# Shaping a minibinder against a dioxygenase LigA domain

Target sequence: MSLRALIDVTTKLMTDGEYRNLLVNDPEAALGQFNLSPGEREAVRSRDQWLLEECGLEEWTARWMTSLR

Starting binder: MSRVEREARRLKRKIRRLLRRARRLNRRDPGNPYIGLAVNLLKFFLKVLDGMTDEDDEDEVKYIKNVAQKYAEFLEKERREQRRRRRRRRRRRR

Structure prediction before any mutation:
């Protein structure tokens, strides 16, 4: 399983404030831009640290995502 | 050594420089969690690149190079913003 889609989402969240708002307000539109597996999509949508780490995301980065609001 | 291996080593040097910059910016602006994120992802890229030694790795090295460039642009933007804050503080002290 490739981490590229997850890294791309994380990079966009880091660099693009409008994308951060899109993820909060319309997760389906935000995540549809990326080739995420169903598991990766659910992990990012829920911002669940366990699911994100199971997809291969590093612990600190997964934890960072859980605090994103 | 192979061309891919040379490219990976060059990319690692660039990422180490970016990591030093990111750590400095993070210390100066600890309230910005996106700088901390950049630090951790750059560290991750170094670990991935440690294993890149043959022609099968070329696509991954190119991918990491492209992502690292996006991080370089983000960090430069933050560096400029931090410099602007310091200049405004010096003027305000008068």
């Amino acid at each position: 399983m490739s981490l590229r889609a997850l890294i791309d989402v994380t990079t966009k969240l880091m660099t693009d404030g409008e994308y951060r708002n899109l993820l909060v307000n319309d997760p389906e539109a935000a995540l549809g831009q990326f080739n995420l597996s169903p598991g990766e999509r659910e992990a990012v949508r829920s911002r669940d640290q366990w699911l994100l780490e199971e997809c291969g995301l590093e612990e600190w980065t997964a934890r960072w995502m859980t605090s994103l609001r | 050594m192979s061309r891919v291996e040379r490219e990976a080593r060059r990319l690692k040097r660039k990422i180490r420089r970016l990591l030093r910059r990111a750590r400095r910016l993070n210390r100066r602006d600890p309230g910005n969690p996106y700088i901390g994120l950049a630090v951790n992802l750059l560290k991750f890229f170094l670990k991935v690149l440690d294993g890149m030694t043959d022609e099968d790795d070329e696509d991954e090295v190119k991918y990491i190079k492209n992502v690292a460039q996006k991080y370089a642009e983000f960090l430069e933007k933050e560096r400029r913003e931090q410099r602007r804050r310091r200049r405004r503080r010096r003027r305000r002290r008068r």

The target is an extradiol ring-cleavage dioxygenase LigAB LigA subunit domain-containing protein from a Chloroflexota bacterium, or possibly one domain of it. Its site includes the charged R4 and D8, a largely nonpolar helical surface formed by I7, T10, T11 and M14, a loop at G56 to E58, and the tryptophans W60 and W64. The 94-residue binder meets this site with its second and third helices.

All structures and outcomes here are computed, and none has been confirmed by experiment. Each step mutates the template, meaning the best binder so far.

## The third helix and its neighbours

Step 1. What happens when the binder's tyrosines change, with Y34L and Y63F?

Result: The pair is predicted to be deleterious, so the starting binder remains the template. There, Y34 on the second helix lies against the target's M14, R20, W64 and L68 and hydrogen-bonds to R20. On the third helix, Y63 hydrogen-bonds to the target's D8 and R4 backbone. Both hydroxyls are now gone, but the variant cannot be placed reliably and neither mutation can be blamed alone.

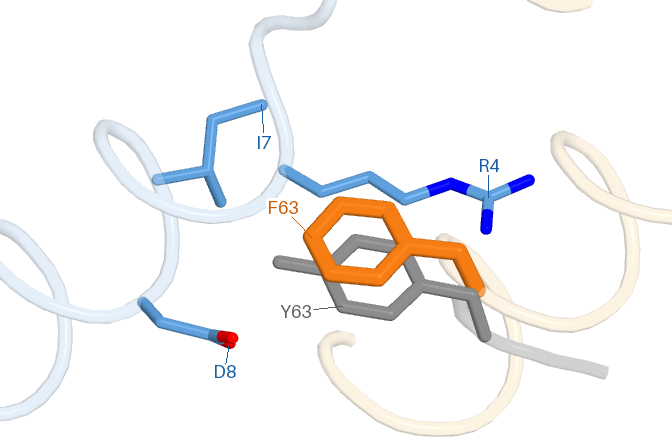
Y63F beside target R4, I7 and D8, with the old side chain gray, the new one orange and target residues blue. The close-ups each come from a single predicted structure, whose polar contacts are dashed; the description keeps to bonds found in a majority of the models.

Step 2. How does the third helix take D59W and Y63E?

Result: The change is predicted to be deleterious and is dropped. Tryptophan cannot keep the salt bridge from binder D59 to target R4, and glutamate may be repelled by target D8. Without a dependable model of the complex, this remains an inference.

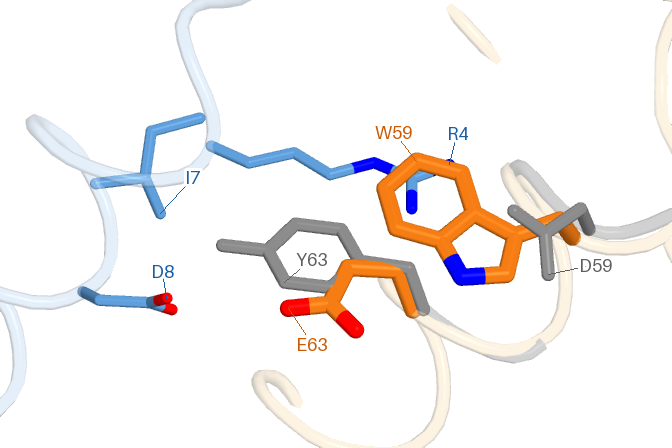
Y63E and D59W overlaid on the template, near target R4, I7 and D8.

Step 3. And if the same positions receive D59E and Y63D?

Result: This version is predicted to be strongly deleterious, and the template stands. Position 59 keeps its charge, while 63 trades a ring that rests on target R4 and D8 for a short acid. Lost packing and repulsion are plausible causes, though the variant's placement is uncertain.

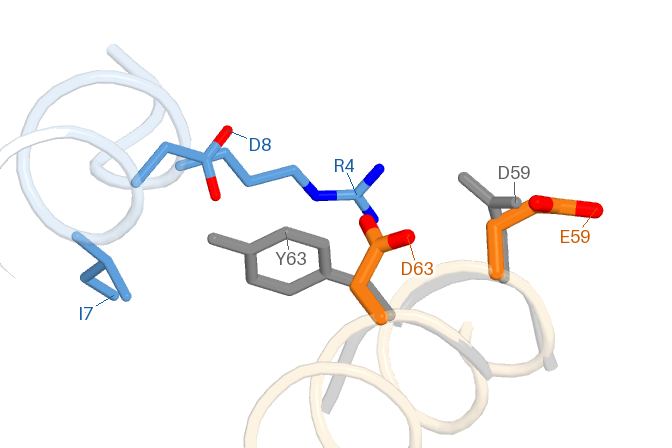
Y63D and D59E overlaid on the template, near target R4, I7 and D8.

Step 4. What about P33V in the second helix with Y71R in the third?

Result: Together they are predicted to be strongly deleterious and are discarded. Binder P33 only grazes target W64, whereas Y71 covers target T11 and M14 and hydrogen-bonds to T11. A flexible, charged arginine may suit that patch less than a ring, but no clear binding arrangement emerges, and losing the proline could also matter.

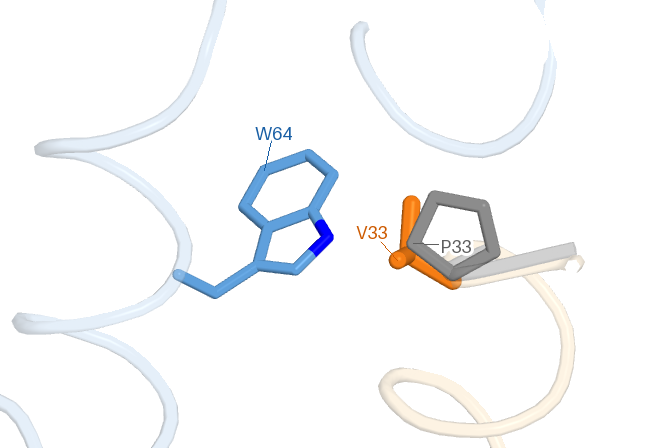
P33V overlaid on the template, near target W64.

Step 5. What do Y63F and Y71H do together?

Result: They are predicted to be neutral and are not kept. Binder F63 loses the tyrosine's hydrogen bonds but touches target I7 as well as R4 and D8. Binder H71 holds on to target M14 and releases T11, which the binder's V67 now meets. New packing may offset the lost bonds.

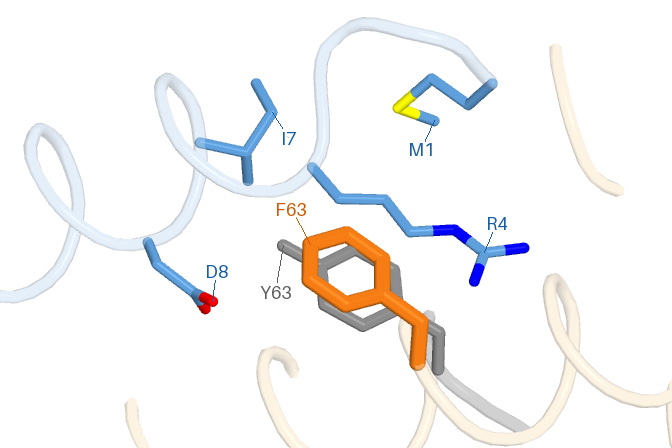
Y63F among target M1, R4, I7 and D8.

## Around the target's tryptophans

Step 6. How does the second helix respond to N40H and K47R?

Result: The pair is predicted to be beneficial and enters the template. Binder H40 lies against target W60, as the asparagine does, and adds a hydrogen bond to it. Position 47 only brushes target E58 with either residue, so the contacts point toward the histidine without isolating its effect.

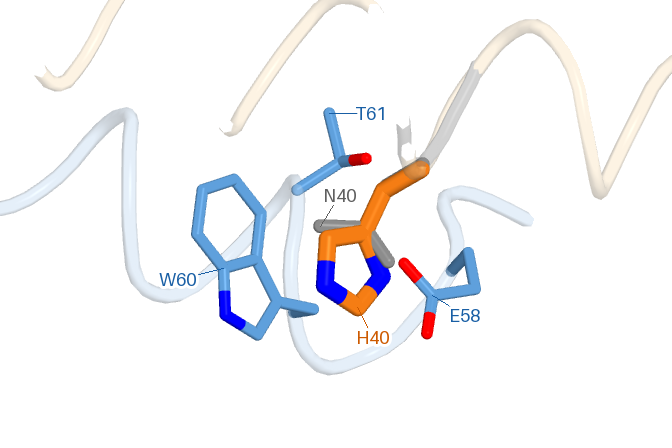
N40H beside target E58, W60 and T61.

Step 7. What if Y71H returns, this time with P33H?

Result: Now the change is predicted to be beneficial, and both mutations carry forward. Binder position 33 stays at the fringe of target W60 and W64. At 71, histidine preserves the packing against target T11 and M14 but lacks the hydrogen bond in this model. These contacts do not explain the gain.

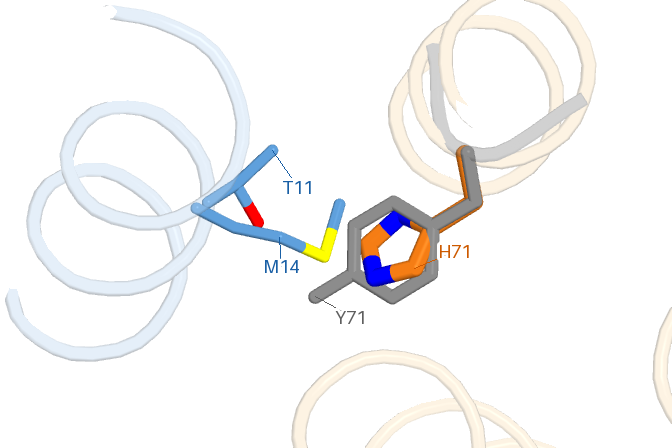
Y71H beside target T11 and M14.

Step 8. What follows from adding a side chain with G36Q and shortening one with E60D?

Result: The combination, predicted to be beneficial, becomes the template. Binder Q36 rests on target W60, which glycine scarcely reaches. On the third helix, D60 keeps the salt bridge to target R4 and the hydrogen bond to the M1 backbone, and now also packs against M1. Either added contact could help.

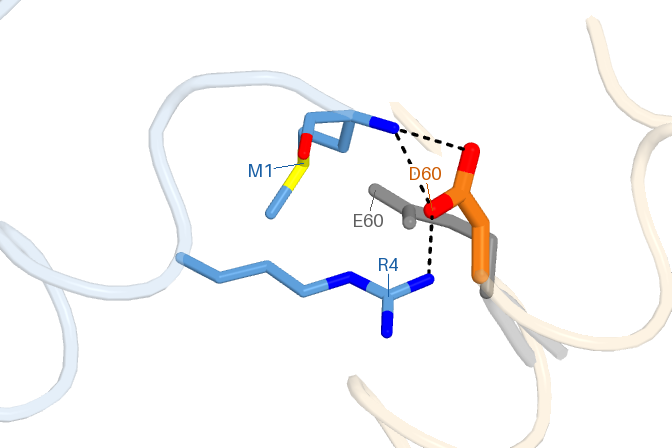
E60D beside target M1 and R4.

## Between the target's loop and first helix

Step 9. How do the nonpolar replacements H40L and F44M fare in the second helix?

Result: They are predicted to be strongly deleterious and are set aside. Binder L40 still meets target W60, and M44 still meets target I7. The binder even gains a salt bridge from D59 to target R4 and contact from I64 to target M1, so the contacts leave the loss unexplained.

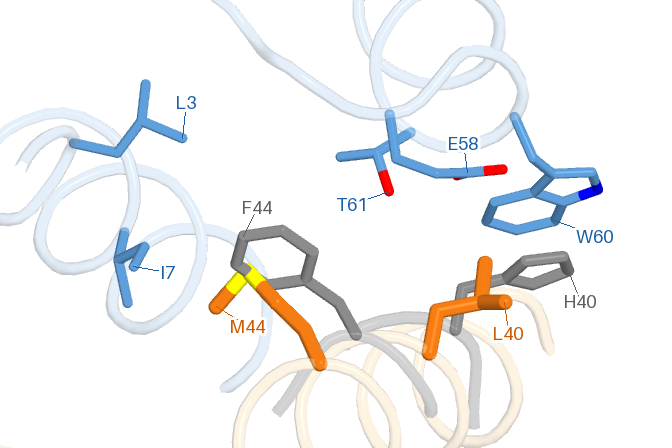
H40L and F44M with target L3, I7, E58, W60 and T61.

Step 10. What about F44Q, with V48M a turn further along?

Result: This pair is predicted to be beneficial and is adopted. Where binder F44 leans on target I7, Q44 hydrogen-bonds to the target backbone at G56 and E58 and lies against L57 and E58. Binder position 48 shifts from target M1 to L3 and I7. The mutations may be complementary, with glutamine satisfying the loop's polar backbone while methionine covers the nonpolar surface.

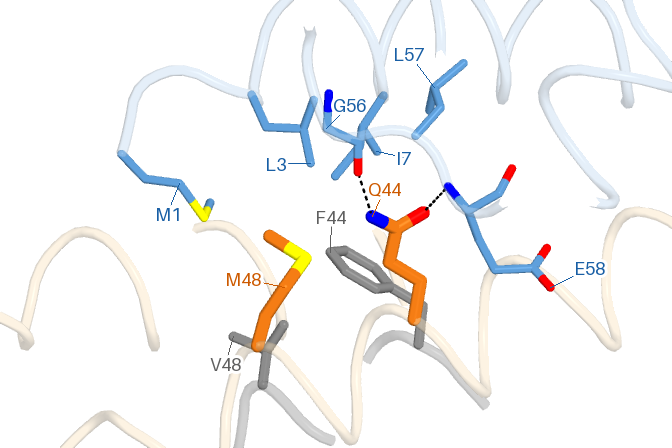
F44Q and V48M with target M1, L3, I7, G56, L57 and E58.

## Along the target's helical face and beyond

Step 11. What happens with the smaller side chains of L41A and Y63N?

Result: The effect is predicted to be strongly deleterious, and neither is kept. In the template, L41 touches target T10, while Y63 spans target R4, I7 and D8. Shrinking both probably removes useful packing, although the variant has no trustworthy modelled position.

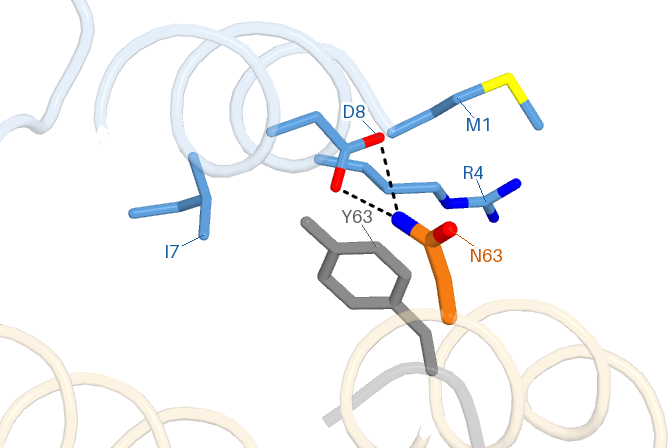
Y63N near target M1, R4, I7 and D8.

Step 12. How do Q36V and Y63M compare with the template?

Result: They are predicted to be deleterious, so the template holds. Binder V36 still contacts target W60, but M63 retains only packing on target R4, losing I7, D8 and the hydrogen bonds. Binder L37 also leaves target T10, and D59 loses a backbone hydrogen bond to target R4. A flexible chain seems to fill position 63 less well than a ring.

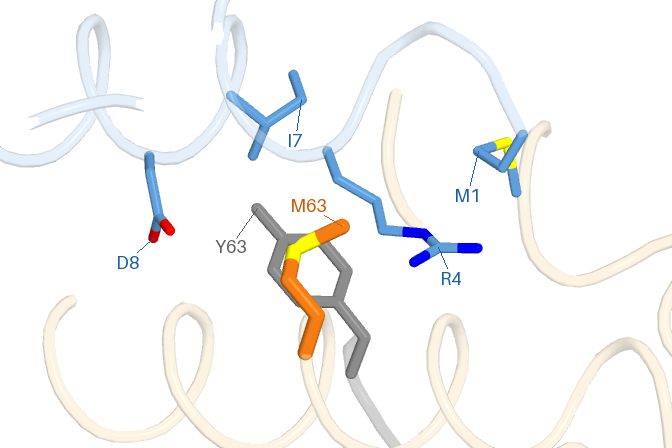
Y63M near target M1, R4, I7 and D8.

Step 13. What does Y34L do when paired with L41M?

Result: The pairing is predicted to be beneficial and joins the template. Binder L34 still touches target R20, but gives up the hydrogen bond and the contacts with M14 and W64. Binder M41 reaches target I7 in addition to T10, and the binder's V67 also gains I7. Fuller coverage of I7 may outweigh the losses. The contrast with step 1 shows why a mutation cannot be judged from one pairing.

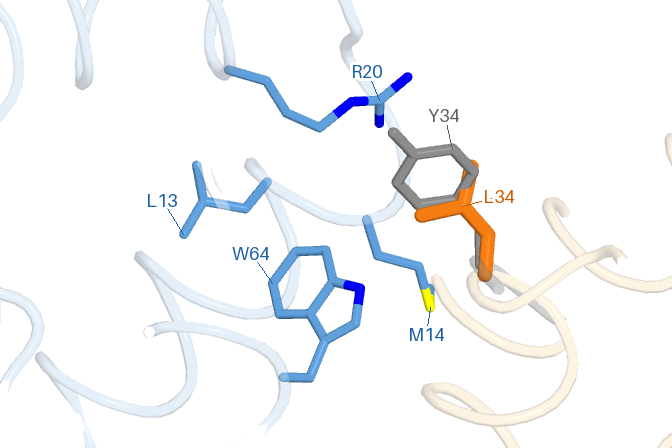
Y34L with target L13, M14, R20 and W64.

Step 14. What if Y63F removes a hydroxyl while V67T adds one?

Result: The exchange is predicted to be neutral and is not adopted. Binder F63 keeps the packing on target M1, R4, I7 and D8 without the hydrogen bonds. Binder T67 retains target T11 but loses I7, and D59 loses its backbone bond to target R4. As in step 5, the ring appears to matter more than its hydroxyl.

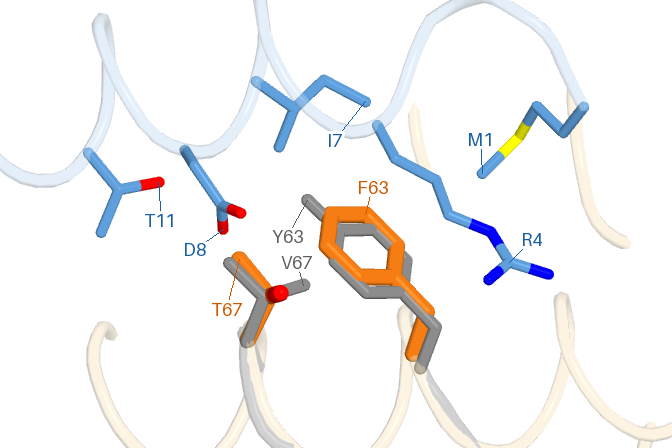
Y63F and V67T with target M1, R4, I7, D8 and T11.

Step 15. What comes of V39I in the second helix and R83A in the third?

Result: These mutations are predicted to be neutral, leaving the template unchanged. Neither position contacts the target consistently, before or after, which probably accounts for the indifference.

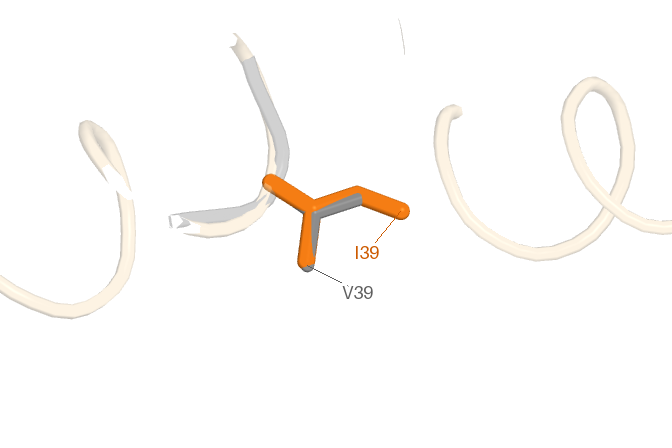
V39I, with no target residue near enough to draw.

Step 16. And H33Q together with V67T?

Result: This too is predicted to be neutral and is not carried forward. Binder Q33 settles against target W64, which histidine only skims, while T67 makes just glancing contact with target I7, D8 and T11. The gain at 33 may cancel the loss of valine's packing.

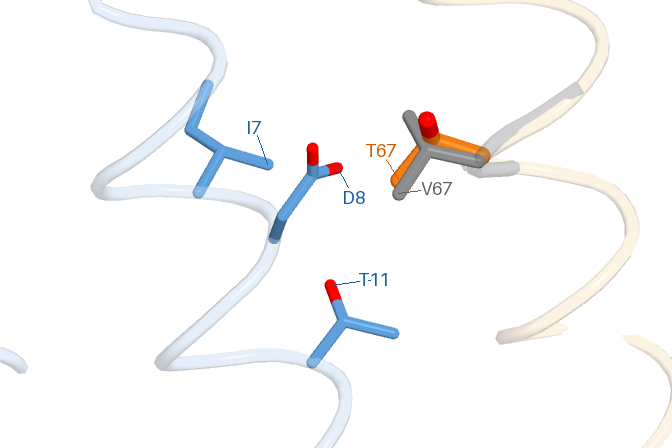
V67T near target I7, D8 and T11.

## The whole interface

The best design is the template from step 13, predicted to be far better than the start. It carries P33H, Y34L, G36Q, N40H, L41M, F44Q, K47R, V48M, E60D and Y71H.

Final binder: MSRVEREARRLKRKIRRLLRRARRLNRRDPGNHLIQLAVHMLKQFLRMLDGMTDEDDEDDVKYIKNVAQKHAEFLEKERREQRRRRRRRRRRRR

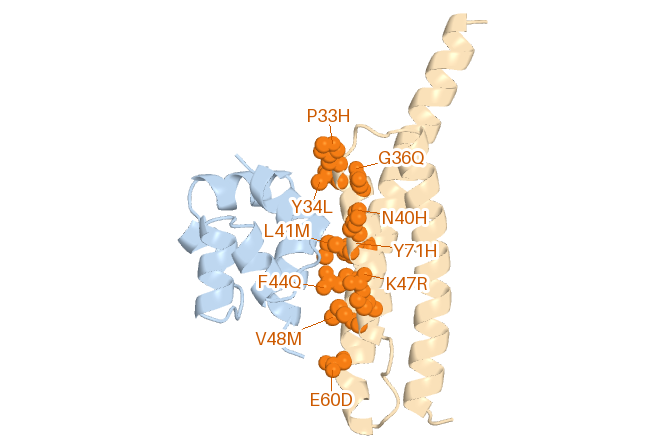
The final complex, with the target pale blue, the binder pale orange and side chains that differ from the start as orange spheres.

What does this target want from a binder? Because the mutations come in pairs, preferences at single positions are inferences. On the binder's second helix, the predictions favor nonpolar chains, with M41 and M48 over target I7 and the unvaried L37 between target T10, M14 and the tryptophans. Beside these they favor polar residues: Q36 and H40 against target W60, and Q44 bonding to the target's loop backbone. In the final model, binder H40 also hydrogen-bonds to target E58.

On the third helix, they favor an acid at 60 facing target R4, an aromatic ring at 63 across target R4, I7 and D8, and a ring such as histidine at 71 by target T11 and M14. They disfavor every pair tried that replaces the ring at 63 with an acid, asparagine or methionine, as well as Y71R with P33V and H40L with F44M.